# Residue replacements in a nanobody directed at a SnoaL-like protein

The target was a SnoaL-like domain-containing protein from Flavobacteriales: MKQTVIQSKRKKVHLIALLLLISFSIQAQVNSQEEINTKQTVDKFFGYVGAKNPEKIASMVSENVDWYIFESKYMPWTGHRSKREEISELFKTLFSYFIDGSEKLEAQSILIQGKEVAVFGFVERTVKKNGNHFKMPLAIHITVENNLISKFSLYEETLIIEKALK

The starting binder was a 122-residue nanobody: EVQLVESGGGLVQPGGSLTLSCAASGFDIILFAMAWYRQAPGKKRELVAGISSDGSTNYMDSVKGRFTISRDNAKNSVYLQMNSLRAEDTAVYYCARIFYLSPDGNPGVTSWGQGTLVTVSS

Co-folded model of the target and the binder:
């Protein structure tokens, strides 16, 4: 009787522990799917940037967006934007300053959590006006909502670009 | 540190089979597209097969129906099953992590493995 009761309690504890492990696995699967969706959206966005297609780039952005590129008065594609339509014009301006095909984005660290992606790395470009080449560090923070970019923040070493533009 | 370690290469007769493995560390492959490339002596490195984070696959035409790319996210590994091997498949095979895909067909590779040699010879 006493031994049988102890065995029954151990089986219940093992069953409860198993159910908790199954629940944890299900929750981990759900979080992984959200992060997969987030990363796929970001990858598609960067694919359109690499293809130099401003209209398709803008199509990956929410109608209302929290968009920021660290601002410089010498760099008209920088600053705040809040509307999808502004994003296509922004990239047209950006592409007009640099030699087509000179861009290289090197991602040294990519962090993905929930709806957010952070990229740390370097970018290289060649200025069309004068042929100057530069390489600079950057950080990008992106939030994805409903398969669209709802927040985009780019931080670059602005002095390097400003010097290259002279 | 991101690392990709390939294994499973070797010498095989025409018509034979090999399975290549790529063990990834320093990141979670479930969040990335992964690919196999190959480079024959004196040739450019070429995309052989890709697998997206959602499991969708693509293949170069010459390997379609003979090669199968797969992923095991729990083992953090990618595989290339190579069947009906031909002499033209002789190359060093590289595992790659993809940062982003470009519509002009040059995926943004962020990391390469060291490669594993596959030789198809009588």

Both chains were numbered sequentially, without antibody numbering conventions. The target site combined helical residues between E35 and A51 with hydrophobic strand residues. In the binder's CDR1 loop, I30, L31 and F32 together covered target E35, I36, K39, I110 and I112. In CDR3, F99 lay against target F46, L105, A107, I110 and V119, while Y100 met target F46.

All structures and binding changes were computational predictions rather than measurements. Each variant was built on and compared with the reference, the best design up to that point.

## 1. Positions 53, 98, 101 and 103

Replacing S with R at position 53, I with V at 98, L with I at 101 and P with L at 103 was predicted to weaken binding greatly. Binder P103 had rested on target A51, whereas the other three only grazed the surface. The variant could not be placed reliably, leaving the cause unresolved.

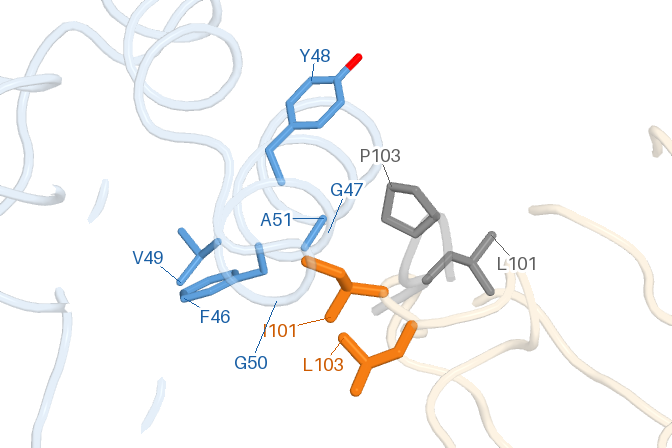
P to L at 103 and L to I at 101 overlaid on the earlier pose, with old side chains gray, new ones orange, and target residues, including G47 and A51, blue. These views use one predicted model apiece and draw its polar contacts as dashes; the text goes by what most predictions agree on, which may be fewer bonds.

## 2. Positions 52 and 103

Following S to D at position 52 and P to I at 103, predicted binding was far weaker. No dependable pose emerged. Binder S52 had lacked a stable contact, while P103 had met target A51. Losing proline's rigidity may have loosened CDR3, although neither replacement was tested alone.

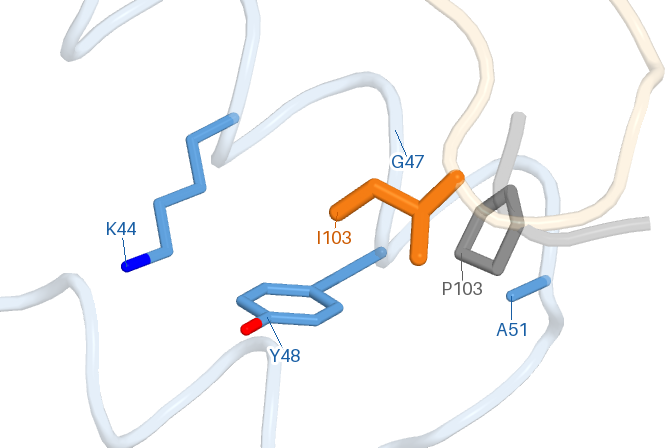
P to I at 103, with target G47, Y48 and A51.

## 3. Positions 32 and 99

Modelling suggested that F to M at position 32 and F to Y at 99 severely hindered recognition. Both phenylalanines had covered hydrophobic strand residues, including target I110. Burying a hydroxyl or losing a ring there could be costly, but the variant's placement was too uncertain to tell.

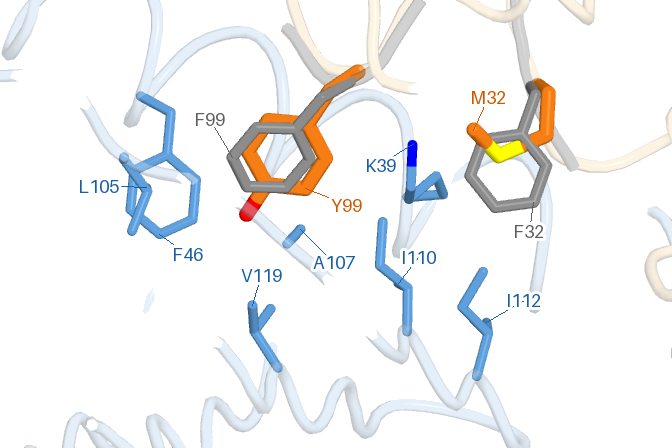
F to Y at 99 and F to M at 32 overlaid on the earlier pose, with target F46, I110 and I112.

## 4. Positions 54 and 102

The variant with D to H at position 54 and S to Y at 102 was expected to bind far less tightly. The original residues had only brushed target Q40 and G50, respectively, and these light contacts did not explain the absence of a credible pose.

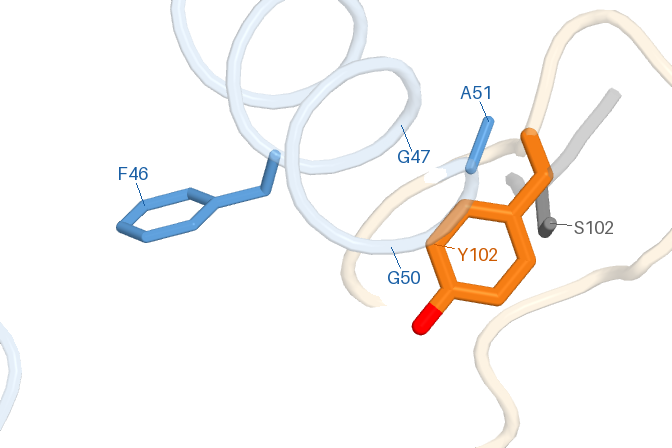
S to Y at 102, with target G50 and A51.

## 5. Positions 107 and 110

After P to G at position 107 and T to S at 110, predicted binding was stronger. Binder S110 settled against target A107, whereas threonine had made no lasting contact. Position 107 still had no steady partner, though glycine may have relaxed the loop. This variant became the reference.

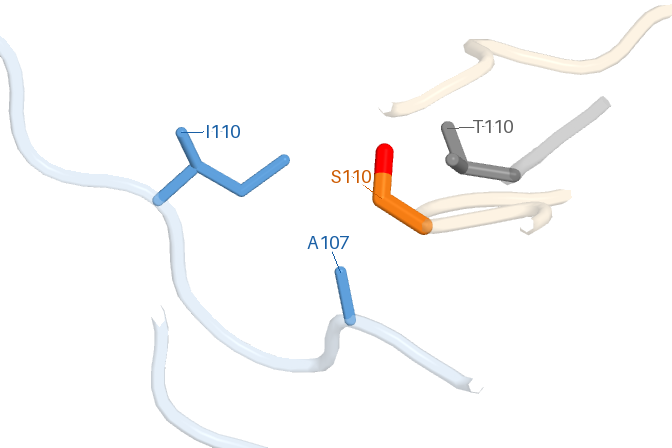
T to S at 110, with target A107 and I110.

## 6. Positions 106 and 108

The model suggested that N to R at position 106 and G to V at 108 left recognition about the same. Binder position 106 lost a faint contact with target G50, and position 108 still only skimmed target L105. Neither replacement was retained.

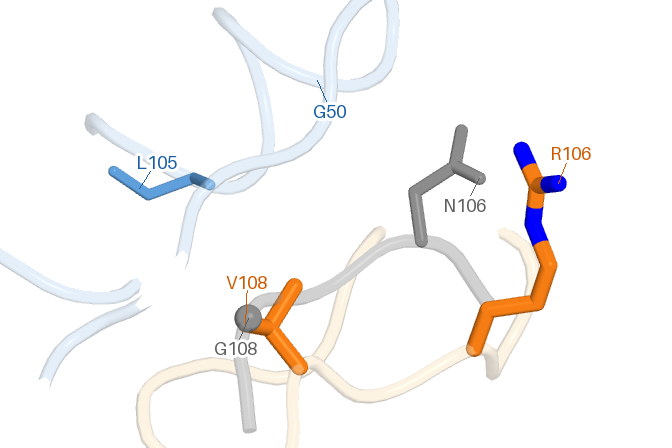
G to V at 108 and N to R at 106, with target G50 and L105.

## 7. Positions 53 and 100

Together, S to E at position 53 and Y to K at 100 were predicted to loosen binding sharply. No reliable complex resulted. Binder Y100 had lain across target D43, F46 and G47, with S53 also near D43. Loss of the ring and repulsion between acidic side chains were both plausible causes.

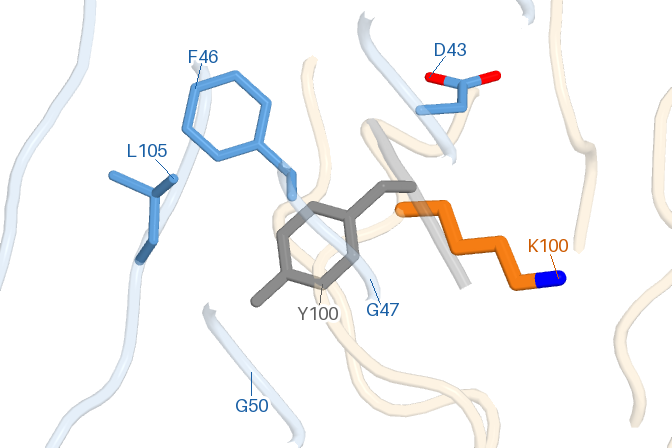
Y to K at 100, with target D43, F46 and G47.

## 8. Positions 53 and 98

Following S to T at position 53 and I to L at 98, computed binding was much stronger. Where serine had barely reached the helix, binder T53 made a backbone hydrogen bond to target Q40 and a hydrogen bond to D43, perhaps because branching oriented its hydroxyl.

Binder L98, like isoleucine, had no steady contact but may have repositioned CDR3, where N106 now met target K104 and G108 formed a backbone-to-backbone hydrogen bond with target L105. Both replacements entered the reference, their contributions unseparated.

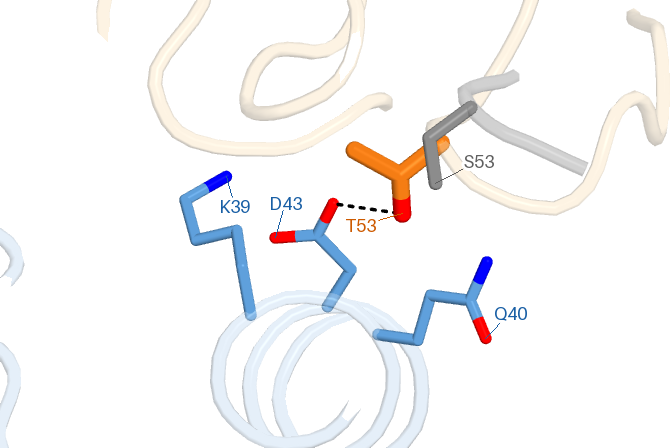
S to T at 53, with target K39, Q40 and D43.

## 9. Positions 31, 99, 100 and 109

Modelling indicated that L to I at position 31, F to M at 99, Y to W at 100 and V to W at 109 greatly impaired recognition. The first three had packed along the helical face, and V109 had paired backbones with target A107. No trustworthy pose remained, suggesting that hydrophobicity could not substitute for shape.

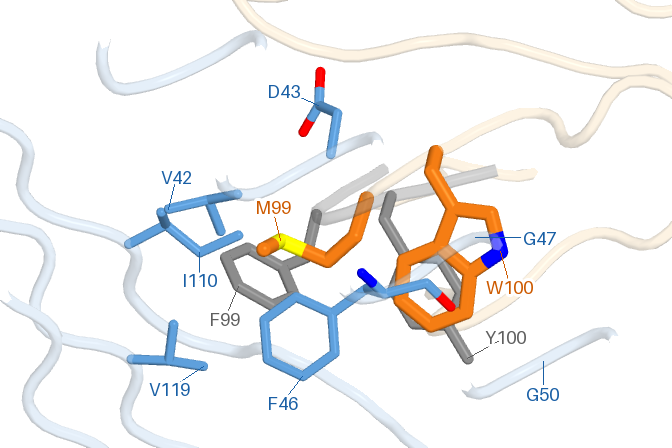
F to M at 99 and Y to W at 100, with target V42, F46 and V119.

## 10. Positions 108 and 110

With G to V at position 108 and S to T at 110, the variant was expected to bind about as tightly as the reference. Binder V108 exchanged the backbone hydrogen bond to target L105 for packing, apparently an even trade, and T110 maintained contact with target A107. The reference was unchanged.

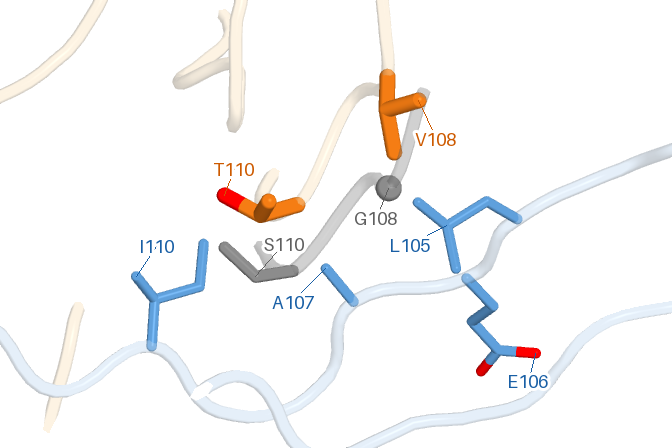
G to V at 108 and S to T at 110, with target L105 and A107.

## 11. Positions 106 and 110

After N to R at position 106 and S to T at 110, predicted binding was weaker. Binder R106 gained a salt bridge to target E103, and T110 stayed against target A107. However, binder positions 106 and 108 lost backbone hydrogen bonds to target L105, as did T53 to target Q40, probably outweighing the new charge pair.

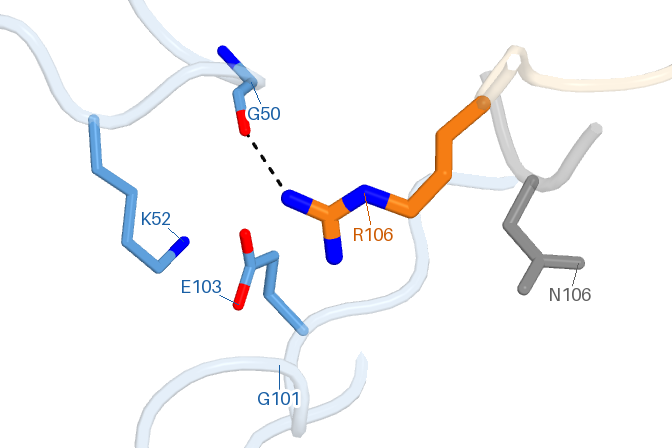
N to R at 106, with the earlier binder overlaid on the new pose, beside target K52 and E103.

## 12. Positions 54 and 108

In the model, D to G at position 54 and G to F at 108 strongly hindered recognition. Binder position 54 remained marginal, while F108 packed against target L105 in place of the backbone bond. Binder T53 lost its hydrogen bonds, possibly because the adjacent glycine loosened CDR2 or the bulky ring shifted the binder.

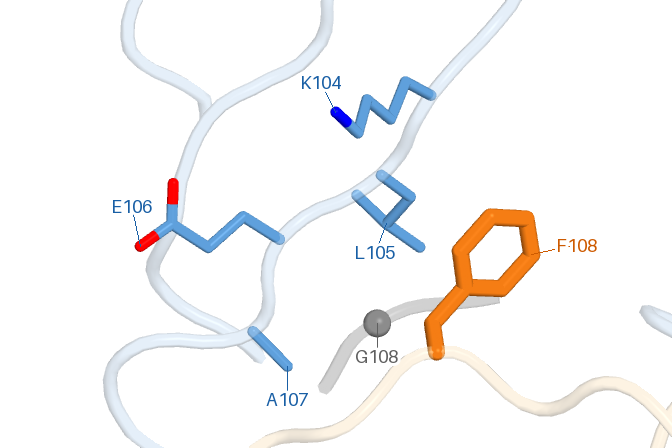
G to F at 108, with target K104 through A107.

## 13. Positions 30, 33, 98 and 100

Combining I to M at position 30, A to H at 33, L to Y at 98 and Y to N at 100 gave far weaker predicted binding. The pose was undetermined. Asparagine may have failed to cover target F46 as tyrosine had, or histidine may have crowded target K39 and D43, which alanine had just reached.

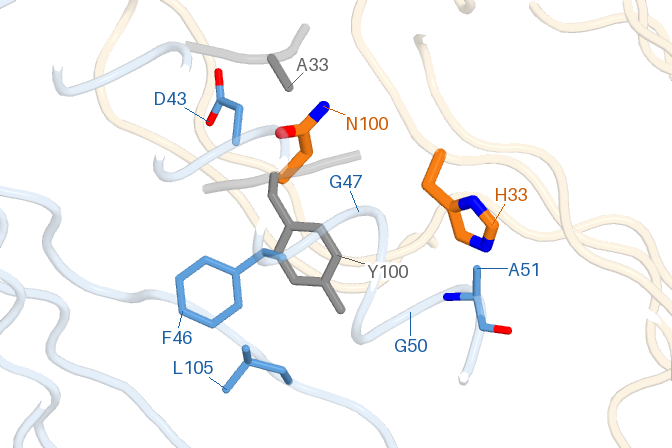
Y to N at 100 and A to H at 33, with target D43 and F46.

## 14. Positions 53 and 108

Following T to A at position 53 and G to Y at 108, modelled binding was much weaker. Binder A53, lacking a hydroxyl, no longer engaged target Q40 or D43. Binder Y108 leaned on target L105 without the backbone bond, so losses in either loop could have contributed.

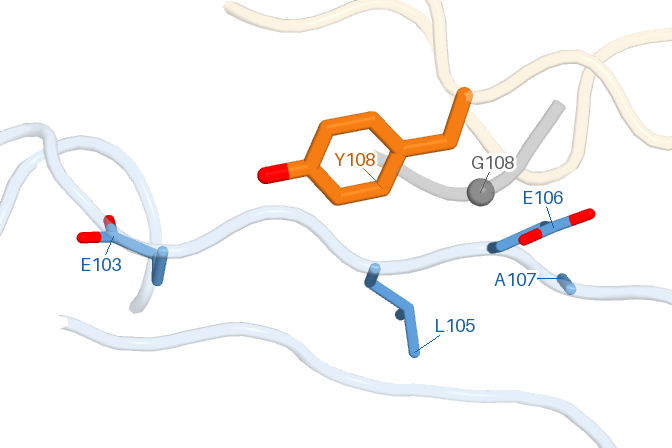
G to Y at 108, with target E103, L105 and A107.

## 15. Positions 99 and 109

Predictions suggested that F to D at position 99 and V to M at 109 severely disrupted recognition. No convincing pose was found. Binder V109 had paired backbones with target A107, and F99 had sat among target V42, F46, I110, V117 and V119, a nonpolar pocket probably hostile to aspartate.

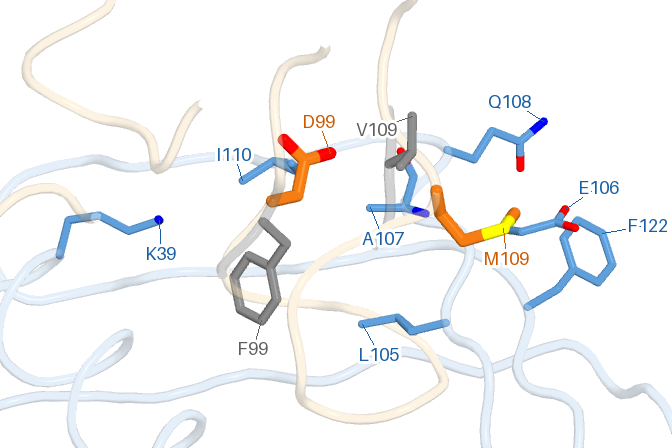
F to D at 99 and V to M at 109 overlaid on the earlier pose, with target K39, A107 and I110.

## 16. Positions 52, 106, 108 and 110

The variant with S to A at position 52, N to R at 106, G to V at 108 and S to T at 110 was predicted to bind more tightly. Packing by binder V108 replaced the backbone bonds to target L105, while R106 and T110 made only light contacts and position 52 still made no steady one. Binder F32 and F99 gained packing on target K39 and A107, respectively.

Those gains had also appeared in variants 10 and 11, so the contacts did not explain the improvement. All four replacements entered the reference.

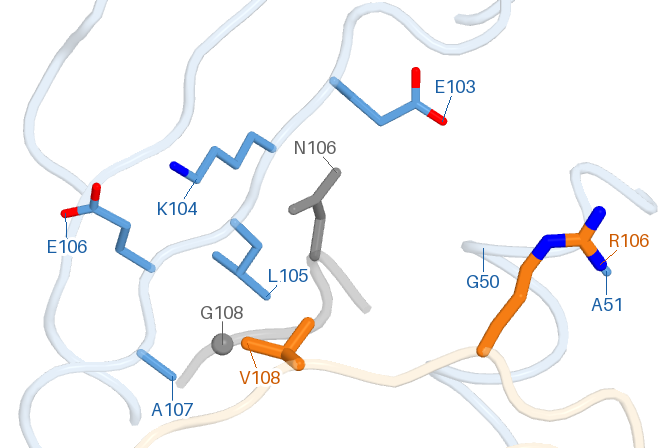
G to V at 108 and N to R at 106, with target G50, A51 and L105.

## 17. Positions 54 and 100

After D to Y at position 54 and Y to E at 100, predicted binding fell steeply. The binder had no reliable placement. Its D54 had merely grazed target Q40, whereas Y100 had covered target D43, F46 and G47. Glutamate offered no ring and may have been repelled by D43.

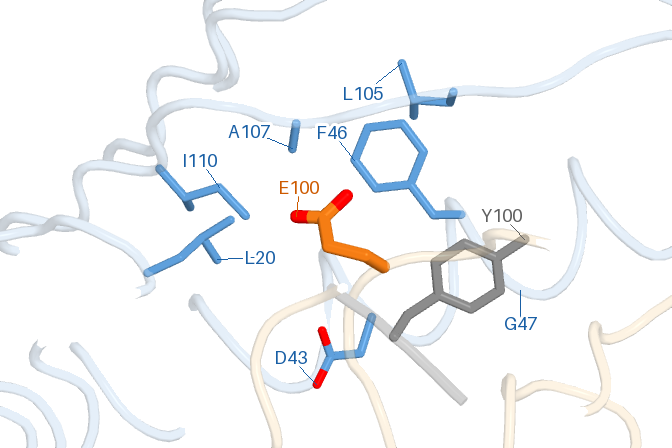
Y to E at 100, with target D43, F46 and G47.

## The final design and the target's preferences

Variant 16 was the best design, with far stronger predicted binding than the start: EVQLVESGGGLVQPGGSLTLSCAASGFDIILFAMAWYRQAPGKKRELVAGIATDGSTNYMDSVKGRFTISRDNAKNSVYLQMNSLRAEDTAVYYCARLFYLSPDGRGVVTSWGQGTLVTVSS

It carried A52, T53, L98, R106, G107 and V108, with position 110 restored to threonine.

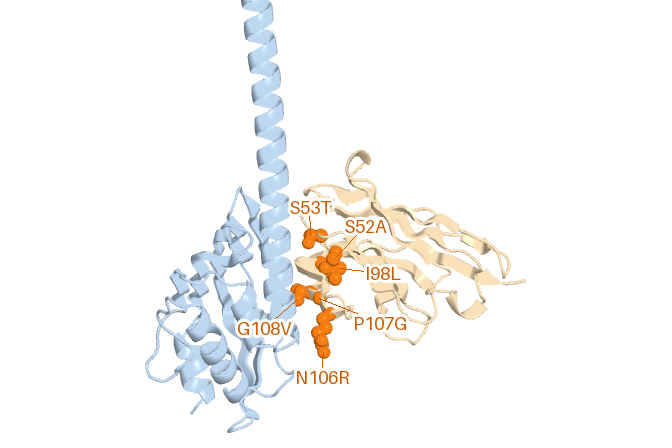
The final complex, with the target pale blue, the binder pale orange and side chains differing from the start as orange spheres.

The predictions favored a binder with I30, L31 and F32 as a hydrophobic patch, phenylalanine at 99 in the pocket between helix and strands, and tyrosine at 100 across target D43, F46 and G47. They also favored a small hydrogen-bonding side chain, threonine, at 53 beside target Q40 and D43. Binder position 108 could engage target L105 through either glycine's backbone or valine's side chain.

Variants that replaced binder F99, Y100, P103 or D54, or placed an aromatic ring at 108, were consistently predicted to fare much worse. Because replacements always came in combination, these preferences remained inferences about individual positions.